A tryptophan sits just ahead of the paired active-site cysteines of thioredoxin, at one edge of the surface considered here. Our target is a thioredoxin from the Bacteroidota/Chlorobiota group, and the binder is a nanobody. Every structure is predicted, and every change in binding is a computational model's judgment, not a measurement.

Target: MSTDIKTKSFSEVIKGETPVLVDFYADWCAPCRMMPPILKELKQRMGDDLNIIKIDTEKNPDVAIRYQVRGIPNLILFKNGQVLWQQAGVVPAAQLESVIRQKLSEHE

Starting nanobody: QLQLVESGGGLVQAGGSMRLSCAASGSISNSLMGWHRQAPGKQRELVAAIFEGATIYDDSVKGRFTISRDNTKNTVYLQMNSLKVEDTAVYYCARLGKYYDDVAYWGQGTQVTVSS

Co-folded model of the target and the binder:
Amino acid sequence: MSTDIKTKSFSEVIKGETPVLVDFYADWCAPCRMMPPILKELKQRMGDDLNIIKIDTEKNPDVAIRYQVRGIPNLILFKNGQVLWQQAGVVPAAQLESVIRQKLSEHE
Amino acid sequence: QLQLVESGGGLVQAGGSMRLSCAASGSISNSLMGWHRQAPGKQRELVAAIFEGATIYDDSVKGRFTISRDNTKNTVYLQMNSLKVEDTAVYYCARLGKYYDDVAYWGQGTQVTVSS
């Protein structure tokens, strides 16, 4: 079986000790197109302190329902399988870094 | 209610350049701003968008068009270089919603006509 990110279960990806920011999107979602450059900047700012993945809600409707994704883009921060923060809509990279670091410090 | 007024359109020869401006009636800080275009008989399509320092472009205009903004003047610009006849359209400025189905505001449009 393939071991690439598409064949891994979502539950396995979010259980790691390294925090994961998940961008829930769809191809028909115009504001979702702003997230790739923002997430690239965020990854540059945070390096190995944060893993970032994208989930297509059209291909993964069960995950979107489970985590109450009610607007896209939808951003969810996970650590050790737990949701630490969730927000709908486009968010700037500096604001994302600030809120993520705050939430990580609150859950240490 | 935010109002958007486009200007700078007109007739231009292929290979030429044109700069569109969009004046907003209020602050555009923290706003996702964009330019769309609608060619005759086609649906309106996104050309470029800007949010803070992040920008995106339709593949057909990458390297030729540049979106920018001046928050102190509440103005968004679209610099269009190396224009092609296929760029002929009505260009609309928009304050886009930050998520799908969020409220958006549209300008009335400005015509850009590229002649060969």

Numbering runs sequentially along each chain and follows no antibody scheme. At the start, the binder's CDR1 touches target P31 and M34, and CDR2 lies against the helix carrying R33 to I38 and the loop from V90 to P92. CDR3 meets the tryptophan, target W28, and forms backbone hydrogen bonds with target I72 and V90. Each variant is compared with its parent, the best design so far, and all substitutions are in the binder.

## Variant 1: Y99W

Y99, in CDR3, rests on target G89. What happens when its ring grows into an indole?

Prediction: The modelled interface deteriorates sharply, and no reliable pose emerges. The larger ring may not fit, though there are no trustworthy contacts to confirm this. The parent stays.

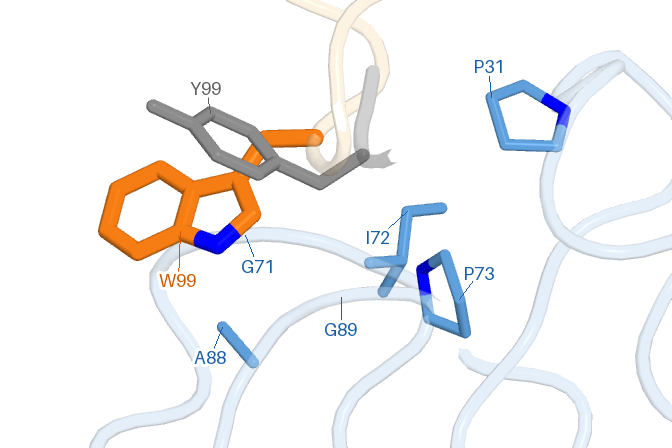
Y99W near target P31, I72, P73 and G89, with the old side chain gray, the new one orange and target residues blue. In every panel, a dashed line is a polar contact in that particular model; the text goes by what most predictions agree on, which may be fewer bonds.

## Variant 2: A54W and K98L

In CDR2, A54 touches target P37, while K98 in CDR3 pairs its backbone with target V90. What do tryptophan and leucine do here?

Prediction: The variant is expected to bind more tightly and becomes the parent. W54 spans target P37, I38, P92 and A93, and both touches and hydrogen-bonds to E41. L98 keeps the backbone bond and packs against target G89 and V90. Both plausibly bury more nonpolar surface, but this comparison cannot divide the credit.

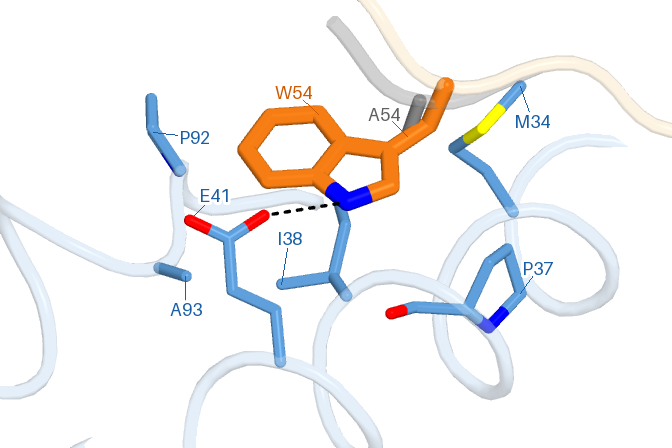
A54W among target P37, I38, E41, P92 and A93.

## Variant 3: F51R

F51 of CDR2 lies among target M34, I38, V90 and P92. How does arginine fare in that company?

Prediction: The substitution greatly destabilizes the modelled complex, and the binder can no longer be placed with confidence. These nonpolar neighbours probably offer a charge nothing in return for the water it loses. F51 remains.

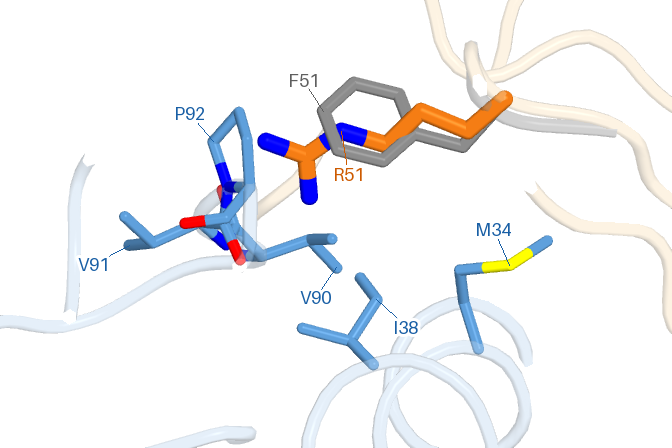
F51R laid onto the parent's pose, beside target M34, I38, V90, V91 and P92.

## Variant 4: Y99T

Y99 still leans on target G89. What if a short, branched threonine takes its place?

Prediction: The modelled interface improves, and T99 is carried forward. It packs against target A88, while neighbouring binder Y100 gains contact with target C29. A compact side chain may let CDR3 settle more comfortably against the target.

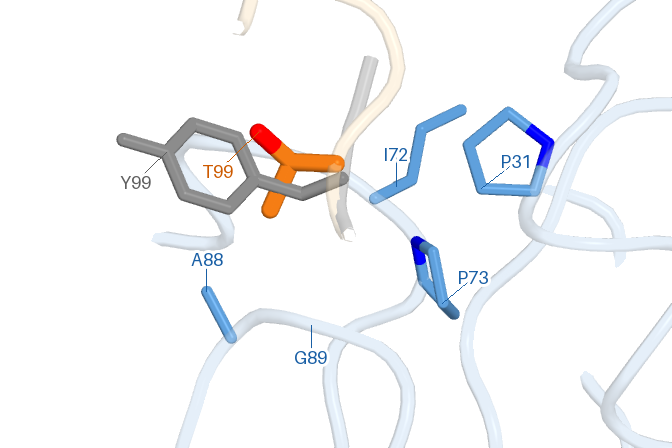
Y99T beside target P31, I72, P73, A88 and G89.

## Variant 5: Y100G

Y100, in CDR3, touches target W28 and C29 and shares a backbone hydrogen bond with I72. What follows from removing its side chain?

Prediction: Tighter binding is predicted, so G100 joins the parent. The backbone bond survives, but the packing on W28 and C29 goes, as does that of binder L98 on target V90. These losses do not explain the gain. Perhaps glycine lets the loop hold its bond with less strain.

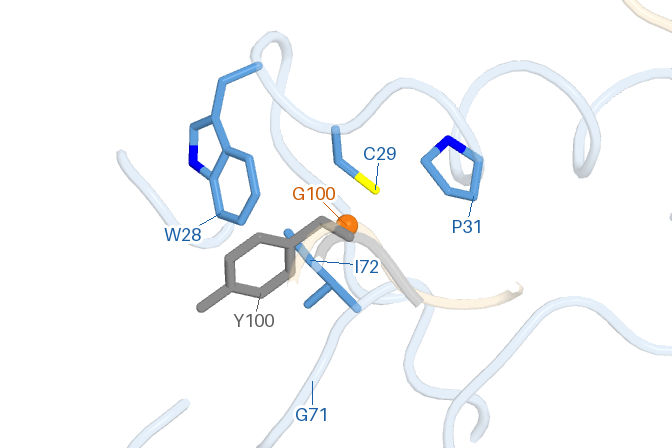
Y100G with target W28, C29, P31, G71 and I72.

## Variant 6: I56D

I56, in CDR2, lies along target R33, M34 and P37. Which does this partly charged patch prefer, isoleucine or aspartate?

Prediction: The aspartate variant is expected to bind more weakly, and I56 stays. D56 forms a salt bridge with R33, and binder Y57 gains a backbone hydrogen bond to it, but the packing on M34 and P37 disappears. The ion pair apparently cannot repay the lost nonpolar contact.

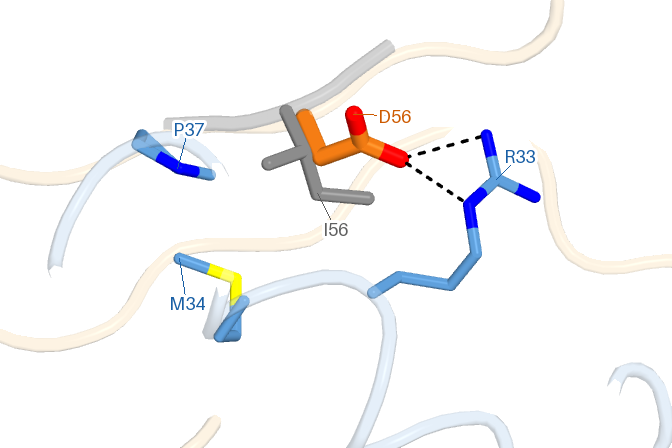
I56D alongside target R33, M34 and P37.

## Variant 7: G97E

G97 of CDR3 only grazes target P31. What does adding a glutamate side chain do?

Prediction: The modelled interface deteriorates, so glycine is retained. E97 still hardly reaches P31, but contacts shift elsewhere. Among these shifts, binder L32, L46 and L98 lose target M34, R33 and G89 respectively, while binder D101 gains target W28. Replacing glycine may alter the loop and the way the binder sits.

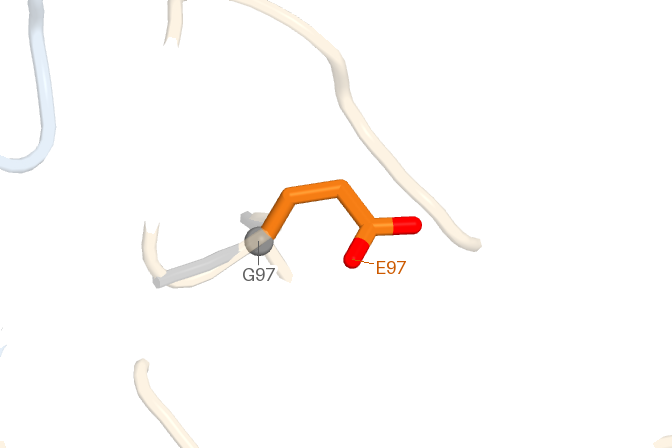
G97E, with no target residue near enough to draw.

## Variant 8: W54A and T99S

W54 reaches from target P37, I38 and E41 across to P92 and A93, and T99 rests on target A88. What if both shrink?

Prediction: Together the substitutions are predicted to destabilize the complex severely, and neither is kept. A54 merely brushes target M34 and I38, and binder F51 loses its packing on both. S99 hydrogen-bonds to the backbone of target I72. Lost packing is a likely cause, though neither substitution is isolated here.

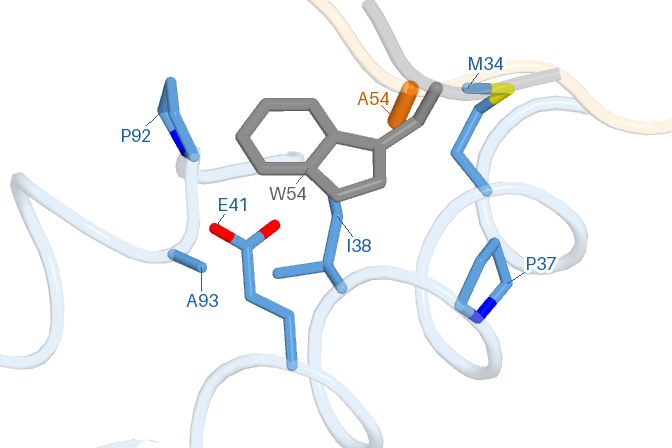
W54A, from the pair with T99S, near target M34, P37, I38 and E41.

## Variant 9: W54A and G97R

W54 again starts between the target's helix and P92, with G97 at the fringe of target P31. How does alanine at 54 combine with arginine at 97?

Prediction: Computed binding is far weaker, and the parent stands. The tryptophan's contacts vanish, binder F51 again lets go of target M34 and I38, and R97 scarcely touches P31. Arginine seems to supply nothing that replaces the packing.

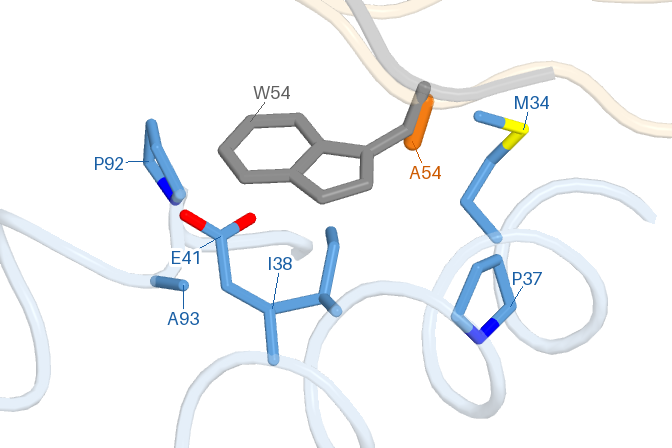
W54A, from the pair with G97R, near target M34, P37, I38 and E41.

## Variant 10: T55V

T55, in CDR2, makes only glancing contact with target P37. What comes of exchanging its hydroxyl for a methyl?

Prediction: The modelled interface is essentially unchanged, and the parent keeps T55. V55 just skims target M34 and P37, probably too lightly for its polarity to matter.

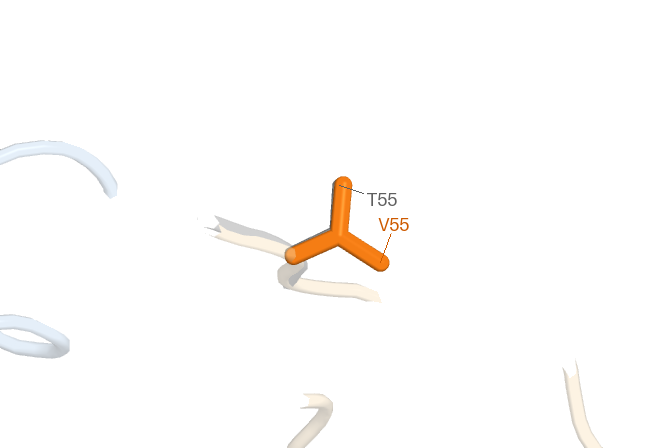
T55V, with no target residue close enough to appear.

## Variant 11: T99E

T99 sits against target A88. How is a longer, charged glutamate received there?

Prediction: This variant is predicted to bind more weakly and is set aside. E99 comes near target P31, G71, I72, P73, A88 and G89 without packing firmly on any. That largely nonpolar surface has no positive side chain, which likely makes it a poor home for a carboxylate.

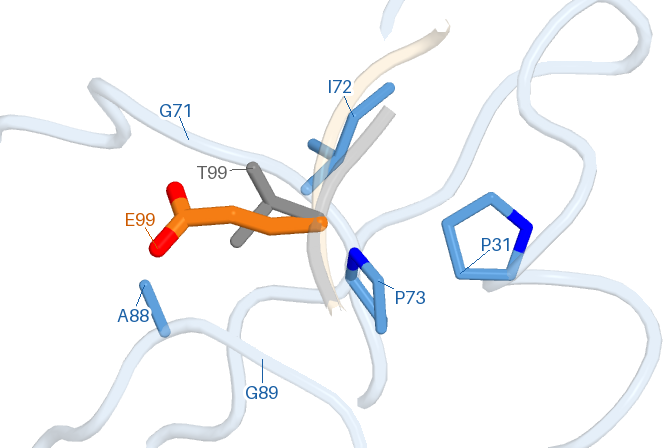
T99E amid target P31, G71, I72, P73, A88 and G89.

## Variant 12: T99Y

T99 contacts target A88 and now has glycine as its neighbour at 100. How does the original tyrosine behave in this setting?

Prediction: The modelled interface deteriorates greatly, so T99 stays. Y99 returns to target G89, binder L98 trades packing on G89 for target V90, and binder L32 loses target M34. The ring appears to crowd the loop even with Y100 gone.

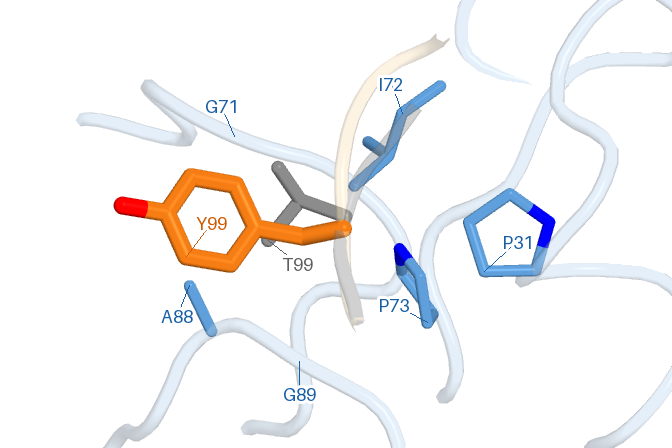
T99Y beside target P31, G71, I72, P73, A88 and G89.

## Variant 13: W54A

W54 covers target P37, I38, P92 and A93 and hydrogen-bonds to E41. What does alanine do as the only substitution?

Prediction: W54A destabilizes the modelled complex, and tryptophan is retained. Alanine is left with faint contacts to target M34 and I38, and binder F51 stops packing on them. This isolates a contribution from W54, which probably also helps seat F51. The larger losses in variants 8 and 9 suggest that T99S and G97R carry their own costs, at least alongside A54.

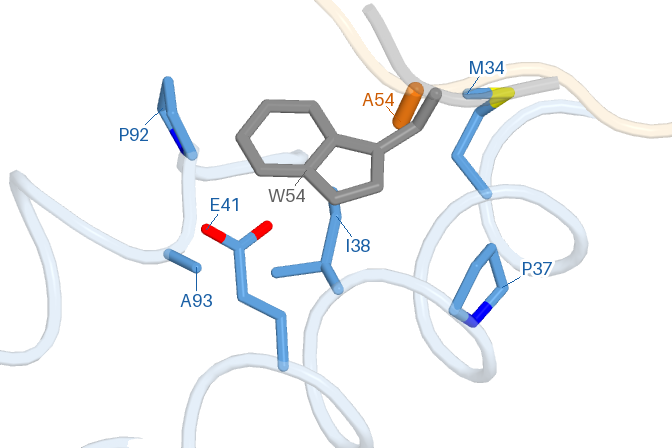
W54A alone, with target M34, P37, I38, E41, P92 and A93.

## Variant 14: E52Y and Y57V

In CDR2, E52 rests on target P92, while Y57 hardly meets target R33. What happens when one position gains a ring and the other loses one?

Prediction: The pair is predicted to stabilize the complex, and both substitutions enter the parent. Y52 packs against P92, and V57 stays marginal to R33. Elsewhere, binder D58 forms a salt bridge with R33, and binder T99 gains target G71. Aromatic rings often stack well on proline, but neither substitution can be credited alone.

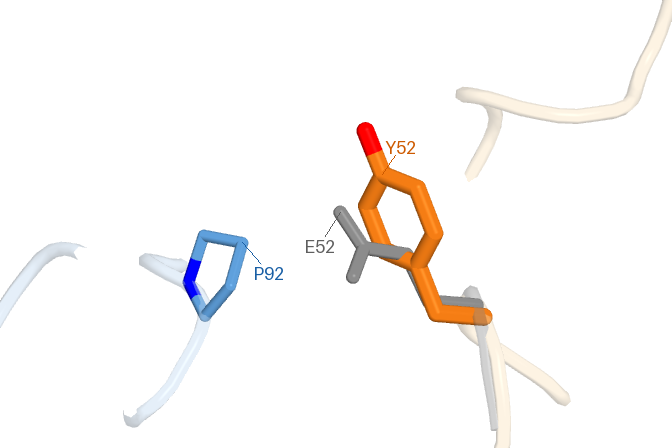
E52Y next to target P92.

## Variant 15: V57T

V57 lies just within reach of target R33. What changes with threonine, similar in shape but polar?

Prediction: Computed binding stays about level, and V57 remains. T57 has the same faint contact, which suggests that the target has little chance to distinguish the two.

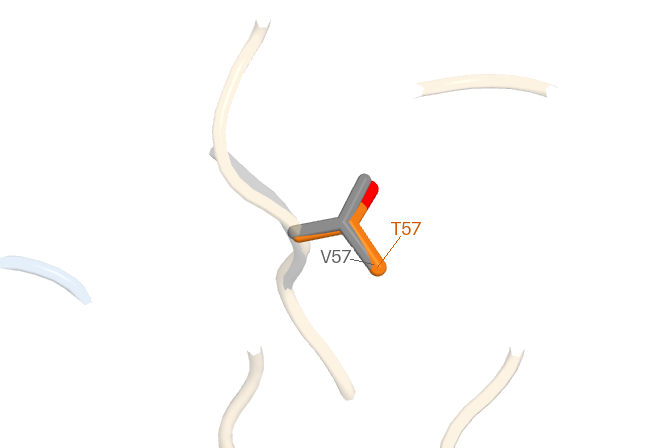
V57T, with no target residue within drawing distance.

## Variant 16: D58T

D58, in CDR2, forms a salt bridge with target R33. What is the effect of a neutral threonine?

Prediction: The modelled complex is about as stable as before, and the parent keeps D58. T58 loses the bridge and only brushes R33. The ion pair may gain little more than it costs to pull both charges from water.

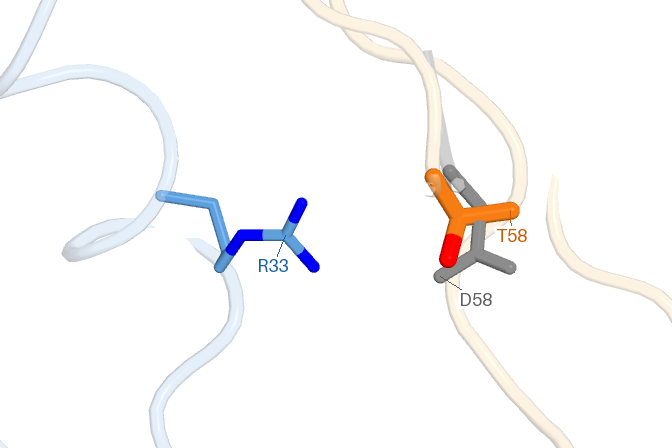
D58T beside target R33.

## What this target wants

The best design overall is variant 14, which carries E52Y, A54W, Y57V, K98L, Y99T and Y100G. It is predicted to bind far more tightly than the start, with a confidently modelled interface.

Final nanobody: QLQLVESGGGLVQAGGSMRLSCAASGSISNSLMGWHRQAPGKQRELVAAIFYGWTIVDDSVKGRFTISRDNTKNTVYLQMNSLKVEDTAVYYCARLGLTGDDVAYWGQGTQVTVSS

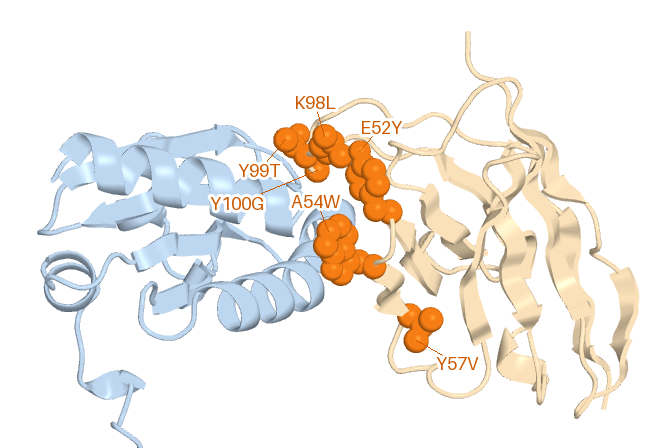
The final complex, with the target pale blue, the binder pale orange and side chains that differ from the start as orange spheres.

The predictions favor a CDR2 that covers the target's helix and the loop around P92 with large nonpolar side chains. Binder F51 sits among target M34, I38, V90 and P92, W54 bridges helix and loop while bonding to target E41, and I56 lies along the helix. Y52 and L98 belong to favorable pairs, but their separate contributions are untested.

In CDR3, the predictions favor a compact loop, with backbone hydrogen bonds from binder 98 and 100 to target V90 and I72. Among the residues tried, glycine is preferred at 97 and 100 and threonine at 99, even though G100 gives up contact with target W28.

They argue against arginine at 51, aspartate at 56, alanine at 54, charged replacements for G97, and aromatic rings or glutamate at 99. Modest changes at binder 55, 57 and 58 make little difference, and a salt bridge to target R33 appears to be worth less than well-fitted nonpolar packing.